# Nanobody variants against Phasin protein

Target, Phasin protein: MNDKEMLYYHTKQTQLNEWKAGMTQIRTQALAARVHLQVALIKHVKLLEVQLEEGKTCLTQLMNTTGSGFESAKKTFEVAWESIIKSLEDTTAKFKAIV

Starting nanobody (both chains numbered sequentially): EVQLLESGGGEVQPGGSLRLSCAASGFTISTNPVSWYRQAPGKQREWVSTILEDGYTFYAESVKGRFTISRDNAKNTLYLQMSSLRAEDTAVYYCAKRKRLGPFSFGTPKDYWGQGTLVTVKP

Backbone model:
Amino acid sequence: MNDKEMLYYHTKQTQLNEWKAGMTQIRTQALAARVHLQVALIKHVKLLEVQLEEGKTCLTQLMNTTGSGFESAKKTFEVAWESIIKSLEDTTAKFKAIV
Amino acid sequence: EVQLLESGGGEVQPGGSLRLSCAASGFTISTNPVSWYRQAPGKQREWVSTILEDGYTFYAESVKGRFTISRDNAKNTLYLQMSSLRAEDTAVYYCAKRKRLGPFSFGTPKDYWGQGTLVTVKP
């Protein structure tokens, strides 16, 4: 990987790790919500956790890809990345609607 | 408040050298990745170089071997030493820092940008 590609990987990995570390706090807040709200919040949190793990898997695959496969792997990761962004927005909106 | 102020731009002959500075305030430059970008007239802003918290550096292929990113942690200032300048290096140069997102501030990470400093390499 050239410097631009390595920086892209490092930047995305750092952000995914920060989001994953933040999920513990989000899960704790969902569990502290009123009981009937907990079910909906936990469902959103679990989906986001799954998508974060899928994003990390796609990013690892991108790092291990060389040559002509790199652009295909990057497109796959970027789809996963956009799904994470969408889920973060939905989860944030759900928490704002309750609090 | 995060602020970034570039300086050191000017006119230079091909093959010449310039050193750009970026004075940072509102954050500690040695604990954040910081970058240089540039934008030539009519073109998209392009990445030039990044220095990480641990001092590791990255360069765009177009500037590798000619530009050196560095910082002075005591002055909280980022530098770009440019040498062997070419006409295609003519651009407004920006320093940038990515906005950190907290555990409850989810969204697309955003950069903070300076106002830029113009570098002109004469034909």

All structures and binding effects were computed rather than measured.

## F to S at position 58

The binder bearing F to S at position 58 was predicted to bind far worse than the starting design. In CDR2, F58 had rested against target D3, M6 and L7, whereas the variant could not be placed reliably. Serine probably offered too little nonpolar surface for this patch.

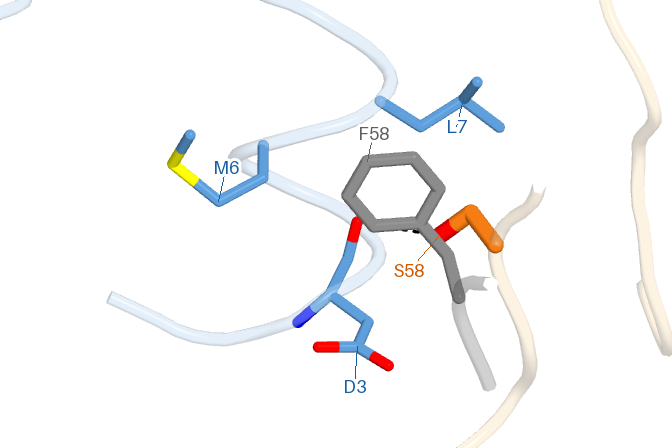
F to S at position 58 beside target D3, M6 and L7, with the old side chain gray, the new one orange and target residues blue. Only one of the repeated predictions is pictured each time, with dashes for its possible hydrogen bonds; a bond that most other predictions lack is treated as absent in the text.

## P to F at position 109

P to F at position 109 was roughly neutral for predicted binding. This CDR3 proline had made no persistent target contact. Phenylalanine reached target Q15 without evident benefit, and the starting sequence remained the working design.

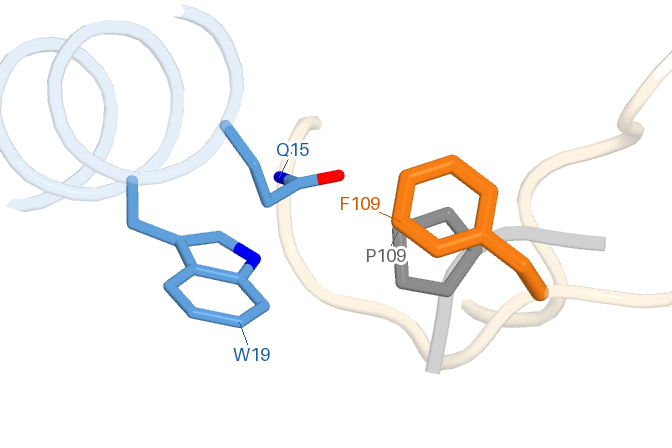
P to F at position 109, with target Q15 and W19.

## T to L at position 50 and F to Y at position 58

Against the working design, the variant with T to L at position 50 and F to Y at position 58 had far weaker computed binding. Both original CDR2 residues had touched target L7, and no credible complex emerged after the edits. The larger leucine or the added hydroxyl may have crowded this patch.

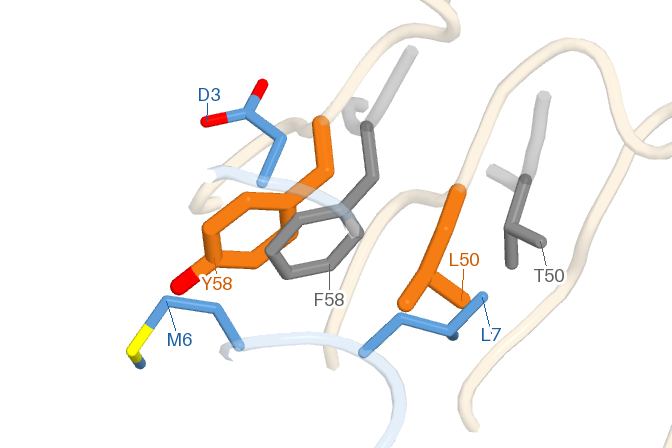
T to L at position 50 and F to Y at position 58, with target D3, M6 and L7.

## D to S at position 54

The binder carrying D to S at position 54 was predicted to bind better and became the working design. Neither residue at this CDR2 position contacted the target consistently. In CDR3, however, F104 gained packing against target K96, and G107 a backbone hydrogen bond to target Q15, suggesting an indirect effect.

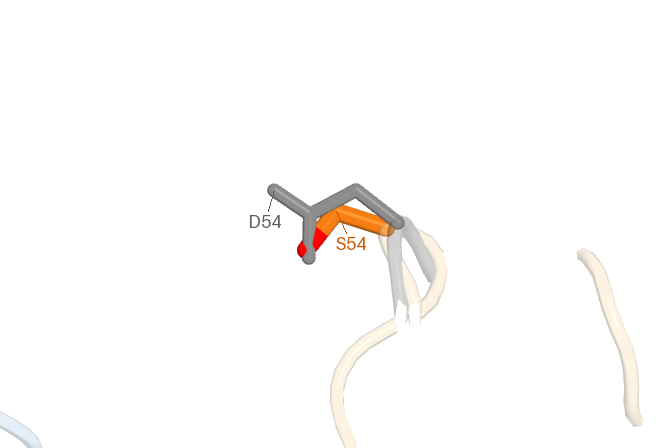
D to S at position 54, with the old binder laid onto the new pose and no target residue close enough to draw.

## R to Y at position 98 and L to W at position 101

R to Y at position 98 with L to W at position 101 was a predicted loss for binding. In CDR3, Y98 lost arginine's marginal contact with target T11. L101 had packed against target E18, while W101 lay against target W19 and L88 and formed a backbone hydrogen bond to Q15. Binder F104 lost target T92 and K96, and binder F106 lost target W19, so the bulky indole may have displaced its neighbours.

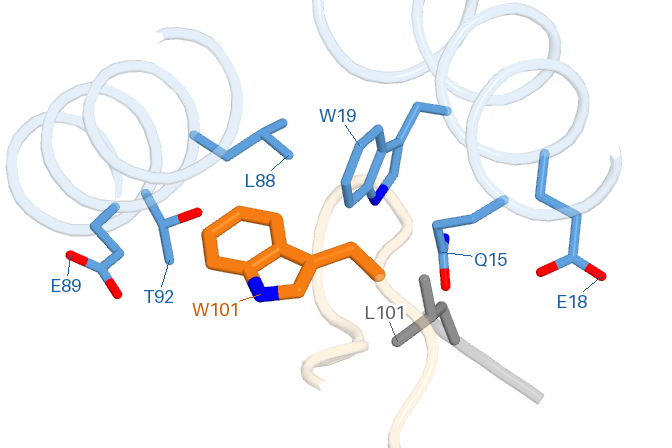
L to W at position 101, with target Q15, E18, W19 and L88.

## F to Q at position 58

Compared with the working design, the variant with F to Q at position 58 had far weaker modelled binding. No dependable pose was found once the ring covering target D3, M6 and L7 was gone. Glutamine is longer than serine but fared similarly, pointing to a need for nonpolar character.

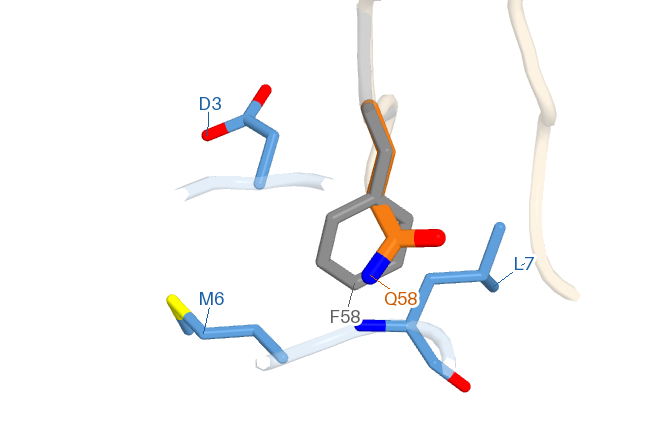
F to Q at position 58, laid onto the earlier design's pose, with target D3, M6 and L7.

## P to I at position 103 and F to Y at position 106

The binder with P to I at position 103 and F to Y at position 106 was expected to bind worse than the working design. In CDR3, P103 had lain against target G22 and Q25, whereas I103 met W19, I26 and L88. Binder F106 had packed against target W19, L88 and T92, with backbone hydrogen bonds to Q15 and W19, but tyrosine only grazed T92. Its hydroxyl may have suited this largely nonpolar site poorly, or isoleucine may have competed for the space.

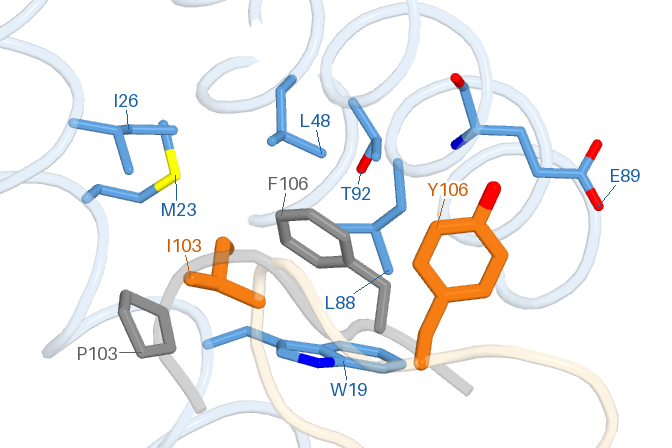
P to I at position 103 and F to Y at position 106, with target W19, I26, L88 and T92.

## L to H at positions 52 and 101

L to H at both positions 52 and 101 was a large loss for computed binding. L52 in CDR2 had contacted target H10, and L101 in CDR3 target E18. The variant's placement was uncertain, perhaps because polar imidazole replaced leucine poorly at one or both sites.

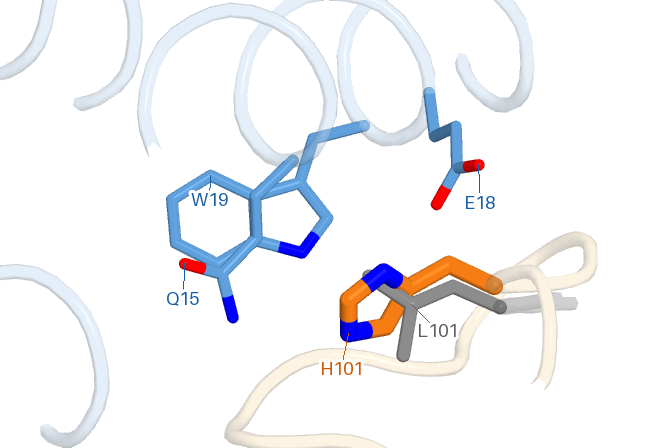
L to H at position 101, with target Q15, E18 and W19.

## F to L at position 58 and K to R at position 99

Relative to the working design, the variant with F to L at position 58 and K to R at position 99 was predicted to bind far more tightly. Both edits were carried forward. L58 kept the packing against target D3 and L7 but not M6, while CDR3 position 99 had no stable contact before or after. Elsewhere, binder E53 gained a hydrogen bond to target H10, and binder R98 a salt bridge with target E18. The loops may have settled more favorably, though neither edit could be credited alone.

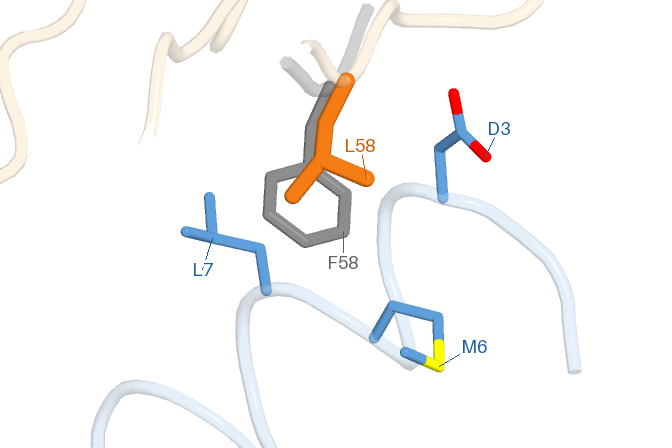
F to L at position 58, with target D3, M6 and L7.

## P to T at position 103

The binder bearing P to T at position 103 was predicted to bind far worse than the new working design. Threonine traded packing against target G22 and Q25 for a hydrogen bond to Q25. Target E18 lost its contacts with binder R98 and L101 and paired with binder R100 instead. Proline's rigid ring had probably helped to shape the loop.

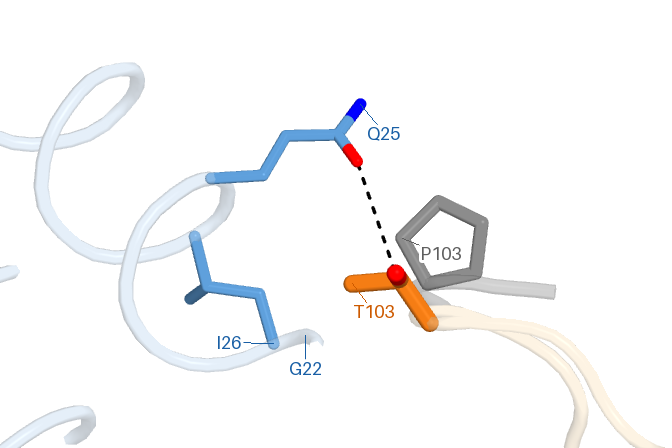
P to T at position 103, with target G22, Q25 and I26.

## P to W at position 103 and T to G at position 108

P to W at position 103 with T to G at position 108 was a large predicted loss. W103 left proline's site for target I26, L48 and L88, adding a backbone hydrogen bond to T92. Binder G108 lost threonine's faint contacts with target K12 and Q15. Binder R98 and L101 again released target E18, which the new packing apparently could not offset.

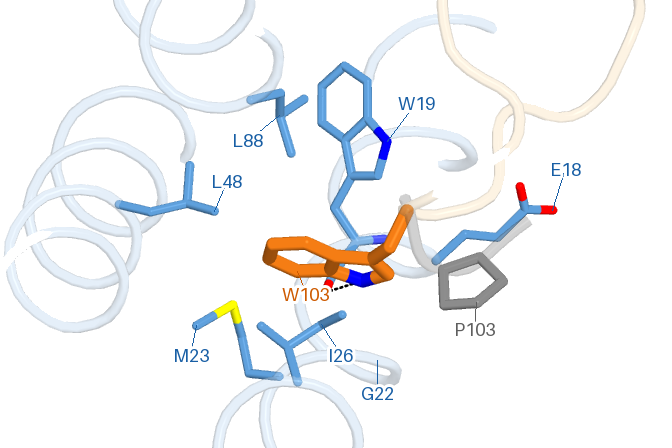
P to W at position 103, with target G22, I26, L48 and L88.

## L to D at position 58 and F to V at position 106

Against the working design, the variant with L to D at position 58 and F to V at position 106 had far weaker computed binding and no trustworthy pose. Aspartate may have repelled target D3, where leucine had packed. Valine was perhaps too short to span target W19, L88 and T92.

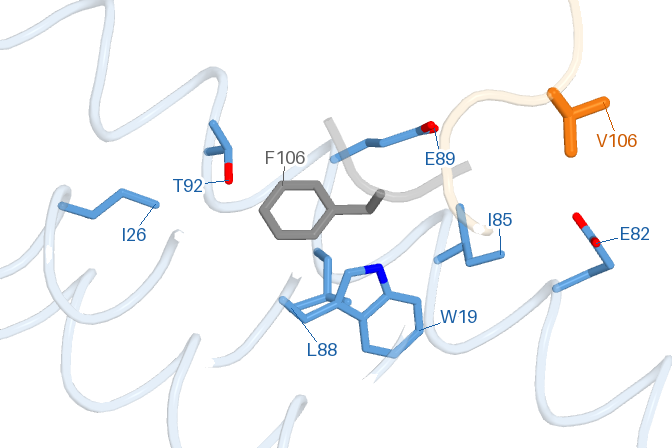
F to V at position 106, laid onto the earlier design's pose, with target W19, L88 and T92.

## R to N at position 98 and F to I at position 106

The binder carrying R to N at position 98 and F to I at position 106 was expected to bind far worse. Uncharged N98 lost the salt bridge with target E18 and merely brushed T11. Binder I106 contacted target L88, E89 and T92, but lacked phenylalanine's packing against W19 and its backbone hydrogen bonds. Either loss could have contributed.

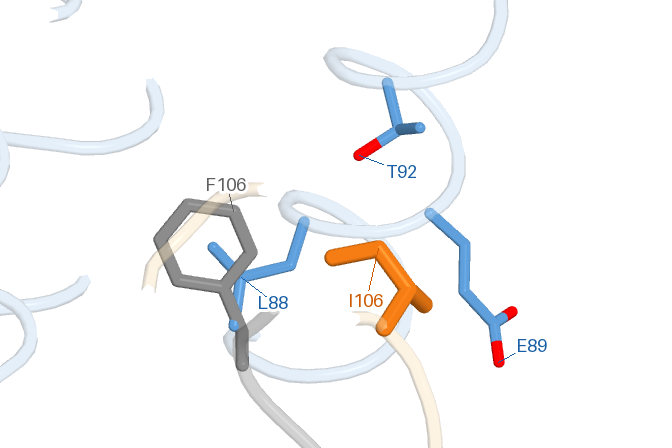
F to I at position 106, with the old binder laid onto the new pose, beside target L88, E89 and T92.

## R to L at position 100

R to L at position 100 was a loss for modelled binding. This CDR3 arginine had only skimmed target E18, whereas leucine packed against T14 and E18. Binder R98 lost its salt bridge, and binder L101 shifted from target E18 to Q15 and W19. The added packing seemed to displace more useful interactions.

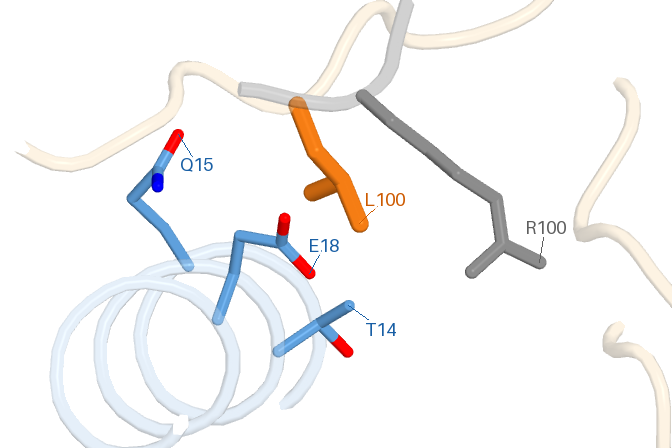
R to L at position 100, with target T14, Q15 and E18.

## E to H at position 53 and F to I at position 104

Compared with the working design, the variant with E to H at position 53 and F to I at position 104 had far weaker predicted binding. E53 had hydrogen-bonded to target H10, and the F104 ring had covered target I26, Q29, T92, F95 and K96. No reliable complex emerged, possibly because one or both interactions were disrupted.

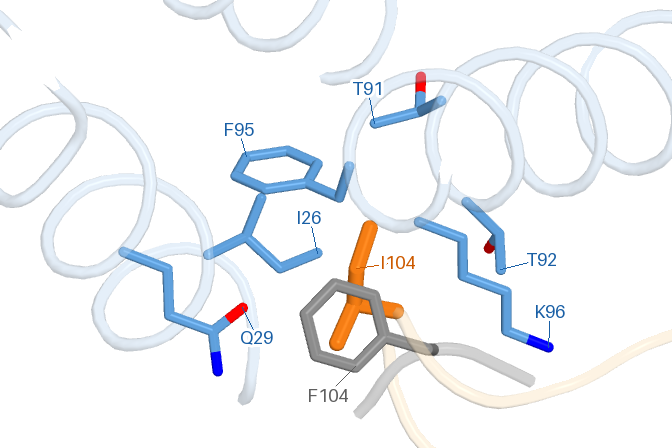
F to I at position 104, with target I26, Q29, T92, F95 and K96.

## L to R at position 58 and P to W at position 103

The binder with L to R at position 58 and P to W at position 103 was predicted to bind far worse and could not be positioned with confidence. Arginine would have brought charge to leucine's site against target L7, while tryptophan probably fitted poorly where proline had met target G22 and Q25.

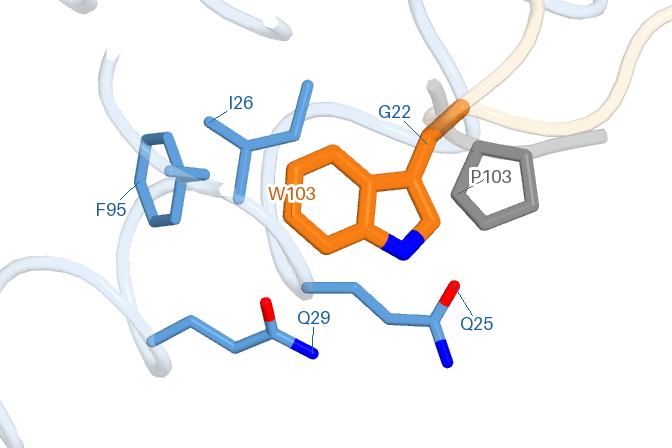
P to W at position 103, with target G22, Q25, I26, Q29 and F95.

## E to T at position 53 and P to T at position 103

E to T at position 53 with P to T at position 103 was a large loss for computed binding, and the pose was unresolved. The shorter T53 may not have reached target H10, but the proline edit had been very costly alone and could have explained the result.

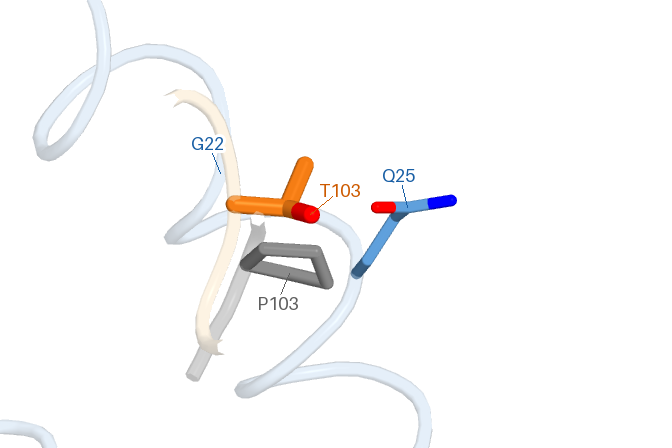
P to T at position 103, with target G22 and Q25.

## Final design and target preferences

The best design combined D to S at position 54, F to L at position 58 and K to R at position 99. It was predicted to bind far better than the start, with a confidently modelled interface.

Final sequence: EVQLLESGGGEVQPGGSLRLSCAASGFTISTNPVSWYRQAPGKQREWVSTILESGYTLYAESVKGRFTISRDNAKNTLYLQMSSLRAEDTAVYYCAKRRRLGPFSFGTPKDYWGQGTLVTVKP

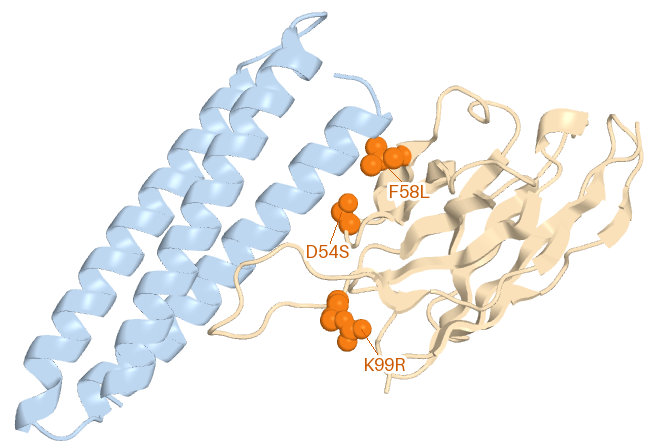
The final complex, with the target pale blue, the binder pale orange and side chains differing from the start as orange spheres.

On this helical target, the predictions favored covering target L7 with binder W47, T50 and a nonpolar residue at position 58, leucine in the best design. Nearby, binder K64 formed a salt bridge and Y59 a backbone hydrogen bond with target D3, while nonpolar L52 and hydrogen-bonding E53 of the binder met target H10. Serine was preferred to aspartate at binder position 54.

In CDR3, they favored positively charged R98 and aliphatic L101 at target E18, compact P103 against target G22 and Q25, and a backbone hydrogen bond from G107 to target Q15. Phenylalanine was favored at binder position 104, by target I26 and F95, and at 106, by target W19 and L88, although these two were only edited alongside other positions. The predictions argued against polar or charged residues at binder position 58, replacing P103, and adding packing at the expense of established CDR3 contacts, especially those with target E18.